# Nanobody designs against a prolyl-tRNA synthetase associated domain

The target is a prolyl-tRNA synthetase associated domain-containing protein from Alphaproteobacteria.

Target sequence: MSEEALRAAFADHGLAWNVLEHPAVFTVEESAAIHDALPGAHTKNLFLKDAGGAFWLVTVDHARRVDLKALAVAIGARKLSFGKAGDMERLLGVTPGSVTPLAAINDREGRVRVVLDAGLAEAARVNVHPLRNTATVGLPGRALLGLLADWGHEPLVATIPERAFAPPGAGAEQDAKFVPDTGGKSD

Starting nanobody, numbered sequentially along the chain: DVQLVESGGGLVQAGGSLGLSCAASGTDSDPLRMGWYRQAPGKQREMVATSIYDGSTNYADSAKGRFTISRDNAKNTVYLQMNSLKPEDTAVYYCNYIGYSEDVDAQQYWGQGTQVTVSS

Structure prediction before any mutation:
């Protein structure tokens, strides 16, 4: 599905197409200007596979510190790992860095289980990629649920656990504290 | 933990060519972005070329037309082919990798650097 199809779906739901165009972003520094320019919740979007072969698309607040083991328990998944880019492209039509809950428009067979953090479902504005890492669009969390339902998904709305801080180790792990992928801001 | 192993640096005459490679290991996730940066003595580290998964590339003006970045996603490896080298290309070249840590946070990783020296 193209951005045109996504824009049409927004219109069908009475949603404004309030898109911010920006360069592709991958670091905290790159994303900070987008966060400053757009109100609302910014997101982190994960394409995951579990040990049972299920695929998951999980959306949480960008600052949420996620532990895959705790996430698996919270959503009823078997042991989680990152989904591969080949499966992501085939199932969702996006690539690493452009993952978004809106990519469910491309999952015509319902192969991917969609999860939205409860806080985002209640948010007045949630910022997500419109299928590319060079733009960000906002919509109410409840409207996002409505779009997902129209596309044949019944997303799981769950409280996603936050990982507690680990004791300091060494090296690169120290740097991770600053660098949620805004992803798209998503971001 | 992501580990980056660079190779291909060395000494070359002006007008010559070198190919750099960087292999990433220690992660099961695909990279968000890979690239090459360089740092000449007394200068700040600067972007040379980056590549994202969809094949899109970005080049510094100083590299356009002379350098080509490419990726082998199966080997988790990025390459930089450098042609028509000039003395001002002399620098330590660093592999850059952006990807998810074990804690599901995007992190930036750097290689140890490989020296490229272009003699006149």
């Amino acid at each position: 599905m193209s951005e045109e199809a996504l824009r049409a779906a927004f219109a069908d739901h009475g949603l404004a197409w309030n898109v911010l165009e920006h360069p592709a972003v991958f670091t905290v520094e790159e994303s900070a200007a987008i966060h400053d320019a757009l109100p609302g919740a910014h997101t982190k979007n994960l394409f995951l596979k579990d040990a049972g072969g299920a695929f998951w698309l999980v959306t949480v607040d960008h600052a949420r510190r996620v532990d895959l083991k705790a996430l698996a328990v919270a959503i009823g998944a078997r042991k989680l790992s990152f989904g591969k880019a080949g499966d992501m492209e085939r199932l969702l039509g996006v690539t690493p860095g452009s993952v978004t809950p809106l990519a469910a428009i491309n999952d015509r067979e319902g192969r991917v289980r969609v999860v939205l953090d409860a806080g985002l479902a209640e948010a007045a504005r949630v910022n997500v990629h419109p299928l590319r890492n060079t733009a960000t669009v906002g919509l109410p969390g409840r409207a996002l649920l409505g779009l997902l339902a129209d596309w044949g998904h019944e997303p799981l709305v769950a409280t996603i656990p936050e990982r507690a801080f680990a004791p300091p180790g060494a090296g690169a792990e120290q740097d991770a504290k600053f660098v949620p992928d805004t992803g798209g801001k998503s971001d | 933990d992501v580990q980056l192993v660079e190779s291909g640096g060395g000494l070359v005459q002006a007008g010559g060519s070198l190919g750099l490679s960087c292999a990433a290991s220690g992660t099961d996730s695909d990279p968000l972005r890979m690239g090459w940066y360089r740092q000449a003595p007394g200068k700040q580290r600067e972007m040379v070329a980056t590549s994202i998964y969809d094949g899109s590339t970005n080049y510094a003006d100083s590299a356009k037309g002379r350098f080509t970045i490419s990726r082998d996603n199966a080997k988790n490896t990025v390459y930089l082919q450098m042609n028509s080298l000039k003395p001002e290309d002399t620098a330590v070249y660093y592999c850059n990798y952006i990807g998810y840590s074990e804690d599901v946070d995007a992190q930036q990783y750097w290689g140890q650097g490989t020296q490229v020296t272009v003699s006149s």

All structures and binding effects here are model predictions, not experimental findings.

## Design 1

Y100W and V104A alter CDR3, where Tyr100 rests against target Phe82 and Val104 touches target Leu46, Val66, Leu68 and Phe82. Predicted binding is improved, and both mutations are kept. In a shifted pose, Trp100 also reaches Leu46, while Ala104 gives up Leu68 but gains a backbone hydrogen bond to target Lys44. The larger ring may cover this hydrophobic patch better, with alanine making room.

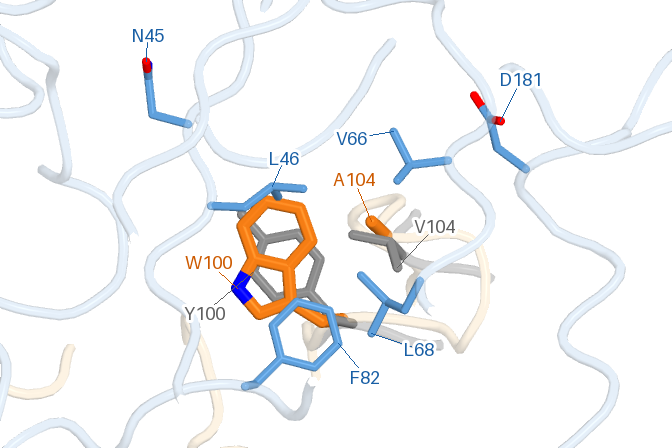
Y100W and V104A near target Leu46, Val66 and Phe82, with old side chains gray, new ones orange and target residues blue. The close-ups each come from a single predicted structure, whose polar contacts are dashed; the discussion ignores those that don't recur across predictions.

## Design 2

Y53G removes a CDR2 ring lying against target Ala85, Thr95 and Pro96. D103L and D105Y replace CDR3 aspartates that form salt bridges with target Arg163 and Lys44, respectively. The combination is expected to reduce affinity and is dropped. Leu103 and Tyr105 both reach target Arg65, but this probably cannot repay two lost salt bridges and the scant contact left by Gly53.

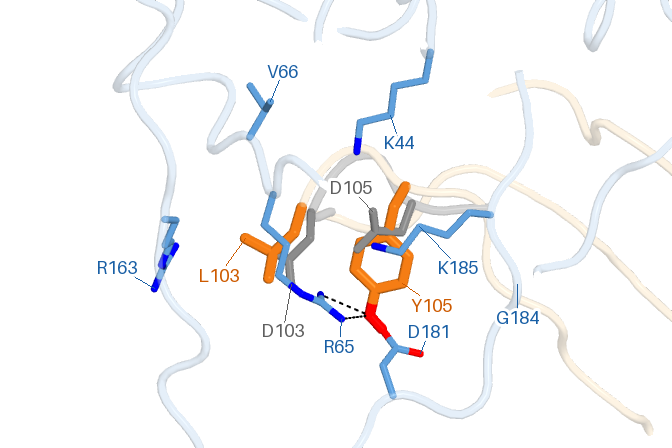
D103L and D105Y near target Lys44, Arg65 and Arg163.

## Design 3

Y53E puts a charge where Tyr53 meets target Ala85, Thr95 and Pro96, and D103L removes the salt bridge to target Arg163. Predicted binding is sharply reduced, with no reliable placement of the nanobody. Design 2 includes D103L and fares less badly, so glutamate on this largely nonpolar surface is a suspect.

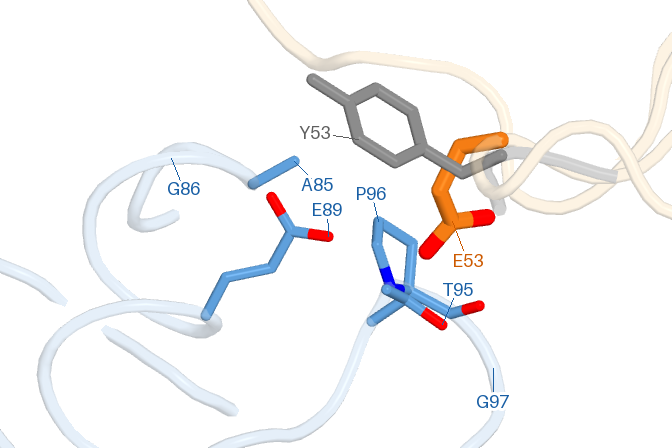
Y53E overlaid on the earlier pose, near target Ala85, Thr95 and Pro96.

## Design 4

T27N, L32E and R33G alter the binder's CDR1. Thr27 has no steady contact, Leu32 touches target Phe26 and Pro96, and Arg33 lies against Phe26 while pairing with target Glu30. These mutations are expected to hurt greatly, and the pose becomes uncertain. Likely costs are a charge at a hydrophobic contact and the loss of arginine's packing and salt bridge.

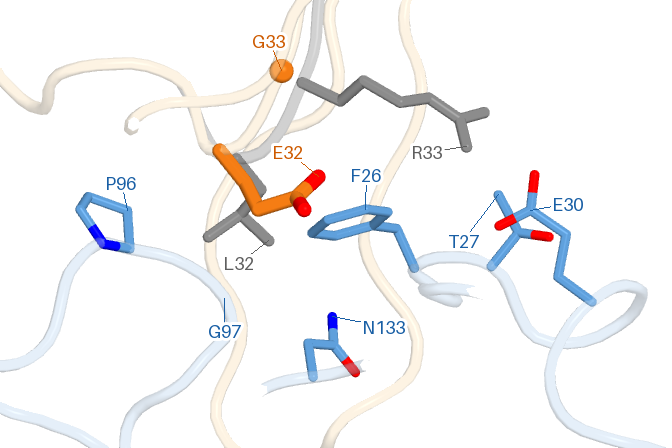
L32E and R33G overlaid on the earlier pose, near target Phe26, Glu30 and Pro96.

## Design 5

S29F, L32F and Q107K replace Ser29, beside target Phe82; Leu32, against target Phe26 and Pro96; and Gln107, which grazes target Pro180. Predicted binding falls steeply. No dependable pose emerges, so the contacts cannot show whether added bulk or the new charge is responsible.

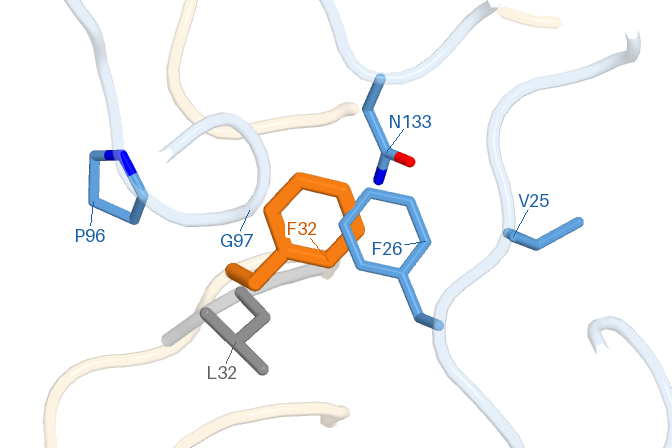
L32F overlaid on the earlier pose, near target Phe26, Pro96 and Gly97.

## Design 6

A104V restores valine where Ala104 touches target Leu46, Val66 and Phe82, and D105N neutralizes the partner of target Lys44. A large loss of affinity is expected, and the complex is poorly defined. Asparagine cannot form the salt bridge, and valine, accommodated in the starting design, may fit less well alongside the binder's Trp100.

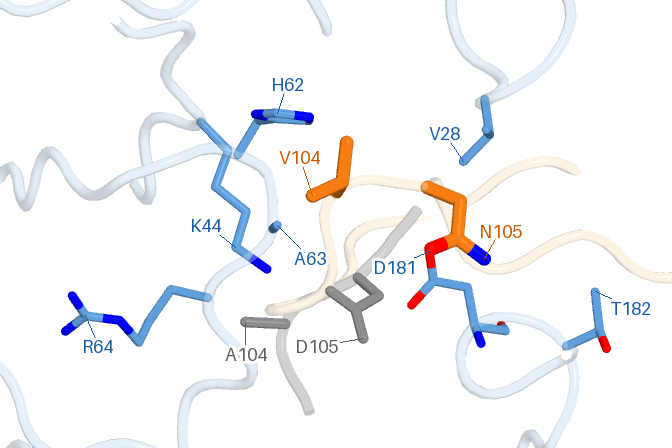
A104V and D105N overlaid on the earlier pose, near target Lys44.

## Design 7

L32F enlarges the residue touching target Phe26 and Pro96, and Y53W enlarges the ring against target Ala85, Thr95 and Pro96. D54G removes a side chain that only brushes Thr95. Together they are expected to enhance affinity, and this becomes the best design so far.

The pose shifts: Phe32 adds target Gly97, Trp53 keeps the same partners, Gly54 has no steady contact, and binder Ile98 now reaches target Thr27. Broader aromatic faces plausibly suit the surface around Pro96. The presence of L32F here suggests that design 5 suffers from S29F or Q107K.

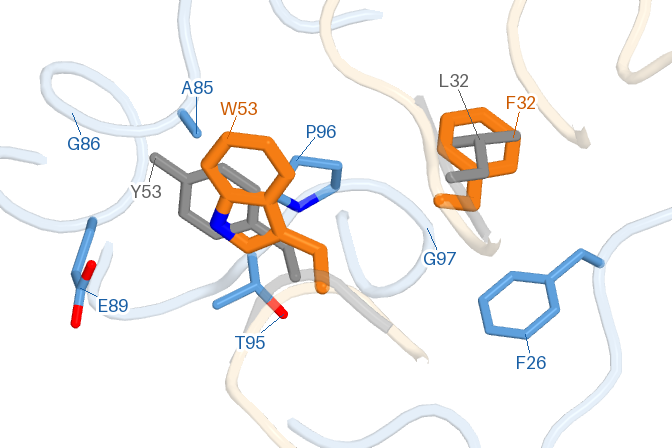
L32F and Y53W near target Phe26, Ala85, Thr95, Pro96 and Gly97.

## Design 8

F32Y adds a hydroxyl to the ring against target Phe26, Pro96 and Gly97. I52P replaces another Phe26 contact, and W53E replaces the ring over target Ala85, Thr95 and Pro96. Predicted binding is greatly reduced, leaving no trustworthy pose. Glu53 again accompanies a large loss, though proline could also distort CDR2 and the hydroxyl may be hard to bury.

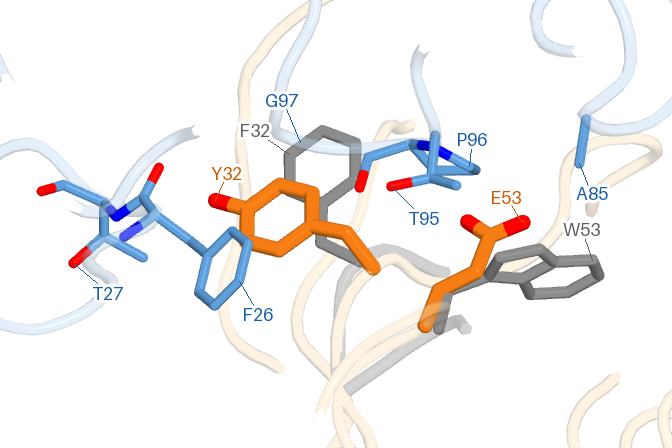
F32Y and W53E overlaid on the earlier pose, near target Phe26, Ala85 and Pro96.

## Design 9

W100F, S101Y and A104M reshape CDR3. Trp100 and Ala104 both contact target Lys44, Leu46 and Phe82, while Ser101 skims Phe82. The set is expected to hurt badly, and the nanobody's position is unresolved. A smaller ring at 100 with bulkier residues nearby may spoil the loop's fit.

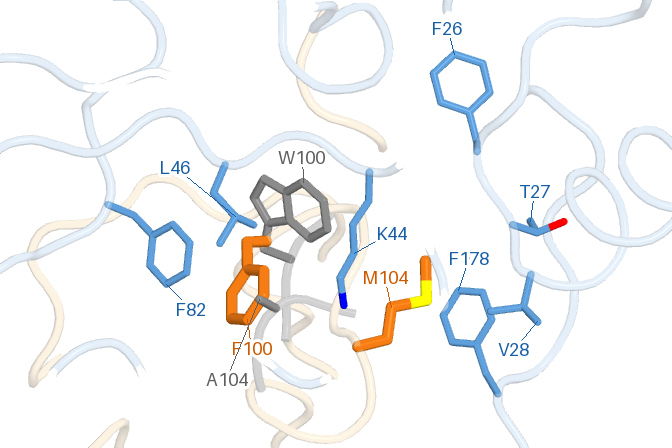
W100F and A104M near target Lys44, Leu46 and Phe82.

## Design 10

I52F changes a contact with target Phe26, A104L enlarges the alanine beside target Leu46 and Phe82, and D105E lengthens the acid paired with target Lys44. Predicted binding is reduced. Phe52 adds target Ala24, Glu105 keeps the salt bridge, and Leu104 trades Leu46 for target Val66 and Leu68. Binder Ile98 loses target Thr27, which may contribute, but the contacts offer no clear explanation.

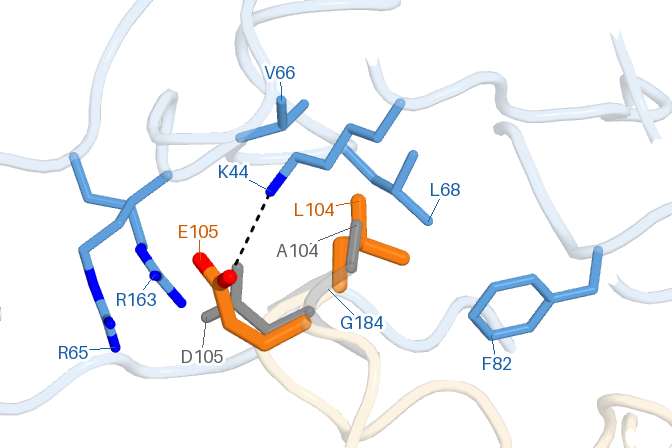
A104L and D105E near target Lys44, Val66, Leu68 and Phe82.

## Design 11

F32S and R33F replace two residues against target Phe26, the second also paired with target Glu30. S101W enlarges a serine at the edge of target Phe82. Affinity is expected to drop sharply, and no convincing pose is found. Serine probably leaves a gap at 32, and phenylalanine at 33 cannot replace a salt bridge.

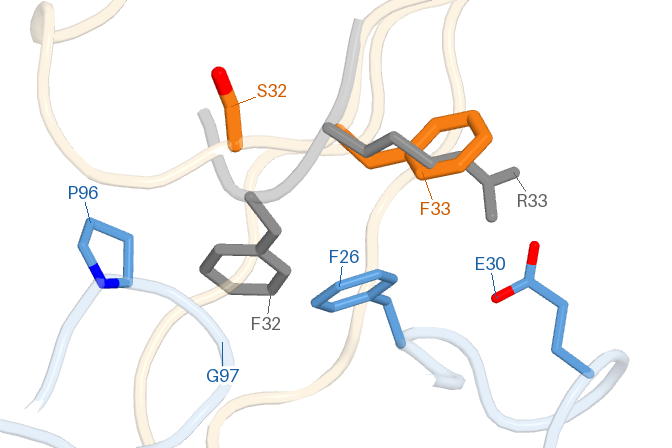
F32S and R33F overlaid on the earlier pose, near target Phe26, Glu30 and Pro96.

## Design 12

D30Y and D103Y replace two acids. Asp30 pairs with target Lys84 and hydrogen-bonds to the backbone of target Ala85, while Asp103 pairs with target Arg163. Predicted binding is much reduced. In a shifted pose, Tyr30 meets target Met88 and Pro96, and Tyr103 touches target Arg65 and Arg163, with a backbone hydrogen bond to target Val66. These contacts apparently do not make up for the lost charge pairs.

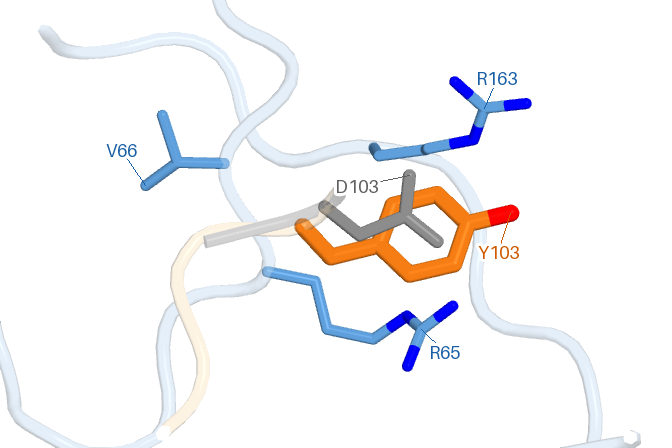
D103Y near target Arg65, Val66 and Arg163, with the earlier binder overlaid on the new pose.

## Design 13

P31L replaces a proline just reaching target Pro96, F32I removes the ring against target Phe26, Pro96 and Gly97, and I98Q makes a contact with target Phe26 and Thr27 polar. The mutations are expected to hurt severely, and the pose is unreliable. Poorer hydrophobic cover of Phe26 is a plausible cause, as is a looser CDR1.

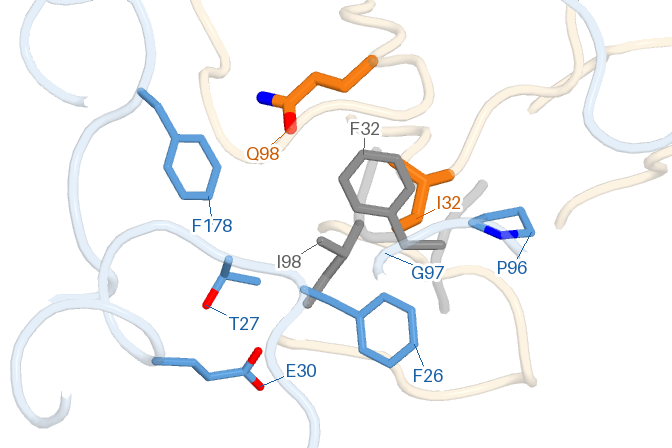
F32I and I98Q near target Phe26, Thr27 and Pro96.

## Design 14

D30N and R33S remove the charges paired with target Lys84 and Glu30, and I98T shrinks the residue against target Phe26 and Thr27. Predicted binding is strongly reduced, with no well-defined complex. Losing both salt bridges and some packing around Phe26 could account for it.

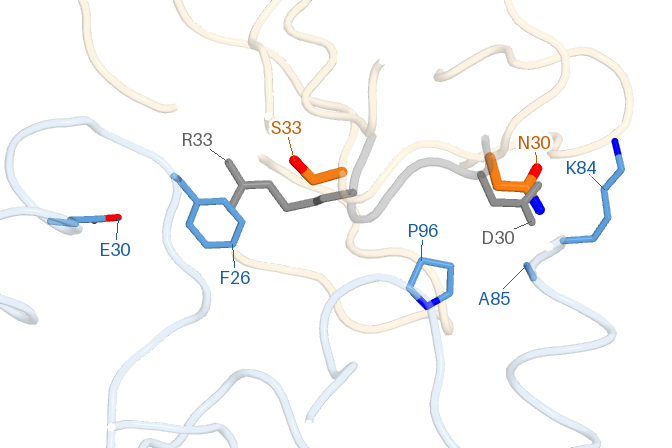
D30N and R33S near target Phe26, Glu30, Lys84 and Ala85.

## Design 15

W53Y and W100F shrink both interface tryptophans, one against target Ala85, Thr95 and Pro96, the other against target Lys44, Leu46 and Phe82. This is expected to reduce affinity. The pose shifts, with Tyr53 keeping its partners and Phe100 losing Lys44. Tryptophan's larger surface seems useful at one or both positions.

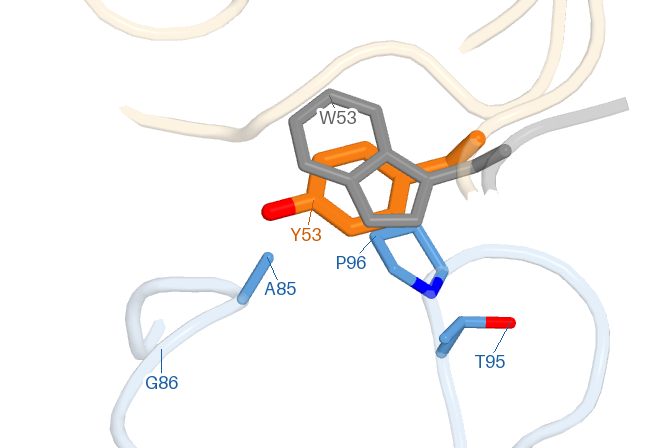
W53Y near target Ala85, Thr95 and Pro96.

## Design 16

I52E puts an acid against target Phe26, I98V shortens a contact with target Phe26 and Thr27, and A106I enlarges a residue that only grazes those two. Predicted binding is improved, and all three mutations carry forward.

Each keeps its partners, but the pose shifts. Binder Asp105 now pairs with target Arg163 as well as Lys44, Asp103 exchanges its Arg163 salt bridge for a backbone hydrogen bond, and Ala104 leaves target Leu46 and Phe82. The gain may come from this repositioning of CDR3, though no single mutation can be credited.

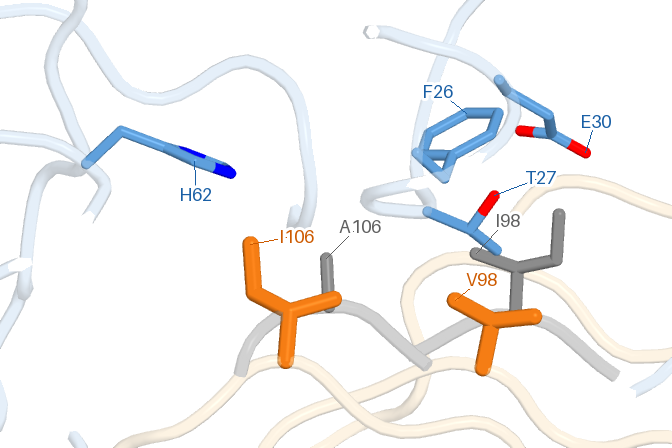
I98V and A106I near target Phe26 and Thr27.

## Design 17

S56T changes a residue without steady contact, D105E lengthens the acid between target Lys44 and Arg163, and Q108E adds a charge beside target Thr27. Predicted binding is essentially unchanged, so the best design so far stands. Despite a shifted pose, Glu105 keeps both salt bridges; Glu108 adds target Thr182 and Thr56 remains uninvolved. Charge seems to matter more than length at 105.

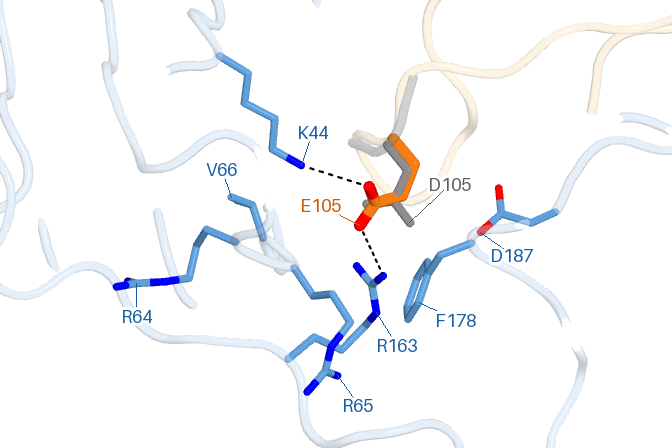
D105E near target Lys44 and Arg163.

## Design 18

S29R lengthens the residue beside target Phe82, and V98L enlarges the one against target Phe26 and Thr27. They are expected to leave affinity about the same and are not kept. Both retain their partners, and binder Glu52 gains a hydrogen bond to target Asn133 without evident benefit. Position 98 appears to accept several aliphatic shapes.

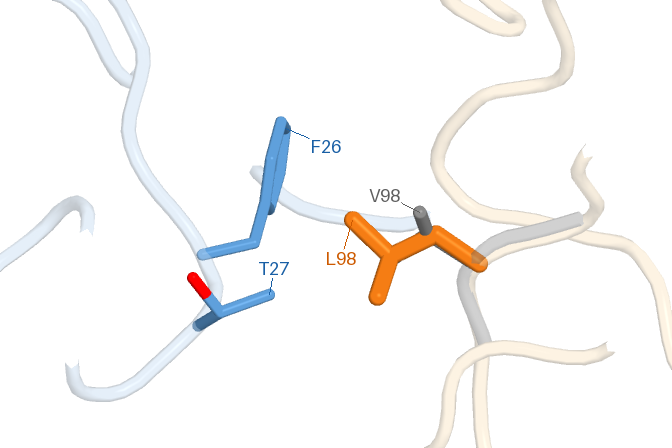
V98L near target Phe26 and Thr27.

## The resulting nanobody

Design 16 is the best overall, with a confidently modelled interface and predicted binding far better than at the start. It carries L32F, I52E, Y53W, D54G, I98V, Y100W, V104A and A106I.

Final sequence: DVQLVESGGGLVQAGGSLGLSCAASGTDSDPFRMGWYRQAPGKQREMVATSEWGGSTNYADSAKGRFTISRDNAKNTVYLQMNSLKPEDTAVYYCNYVGWSEDADIQQYWGQGTQVTVSS

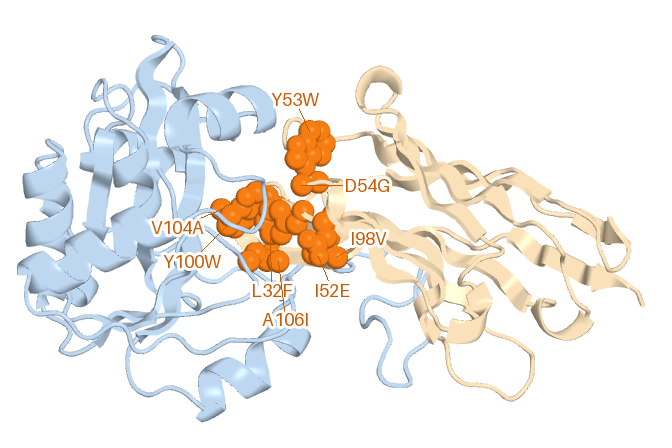
The final complex, with the target pale blue, the binder pale orange and side chains that differ from the start as orange spheres.

## What this target wants

The predictions favor aromatic cover of two hydrophobic areas. Binder Phe32 and Trp53 flank target Pro96, with Phe32 also meeting target Phe26 and Trp53 hydrogen-bonding to target Glu89. Binder Trp100 covers target Leu46 and Phe82. A small alanine at 104 and an aliphatic residue at 98 complete the preferred pattern.

They also favor complementary charges: binder Asp30 for target Lys84, binder Arg33 for target Glu30, and either acid at 105 for target Lys44 and Arg163, with binder Asp103 retained beside Arg163.

The changes to avoid are removing those charges, placing glutamate at 53, shrinking the three aromatics, putting polar residues at 32 or 98, and adding bulk at 101 or 104. Because every design combines mutations, these preferences for individual positions remain inferences.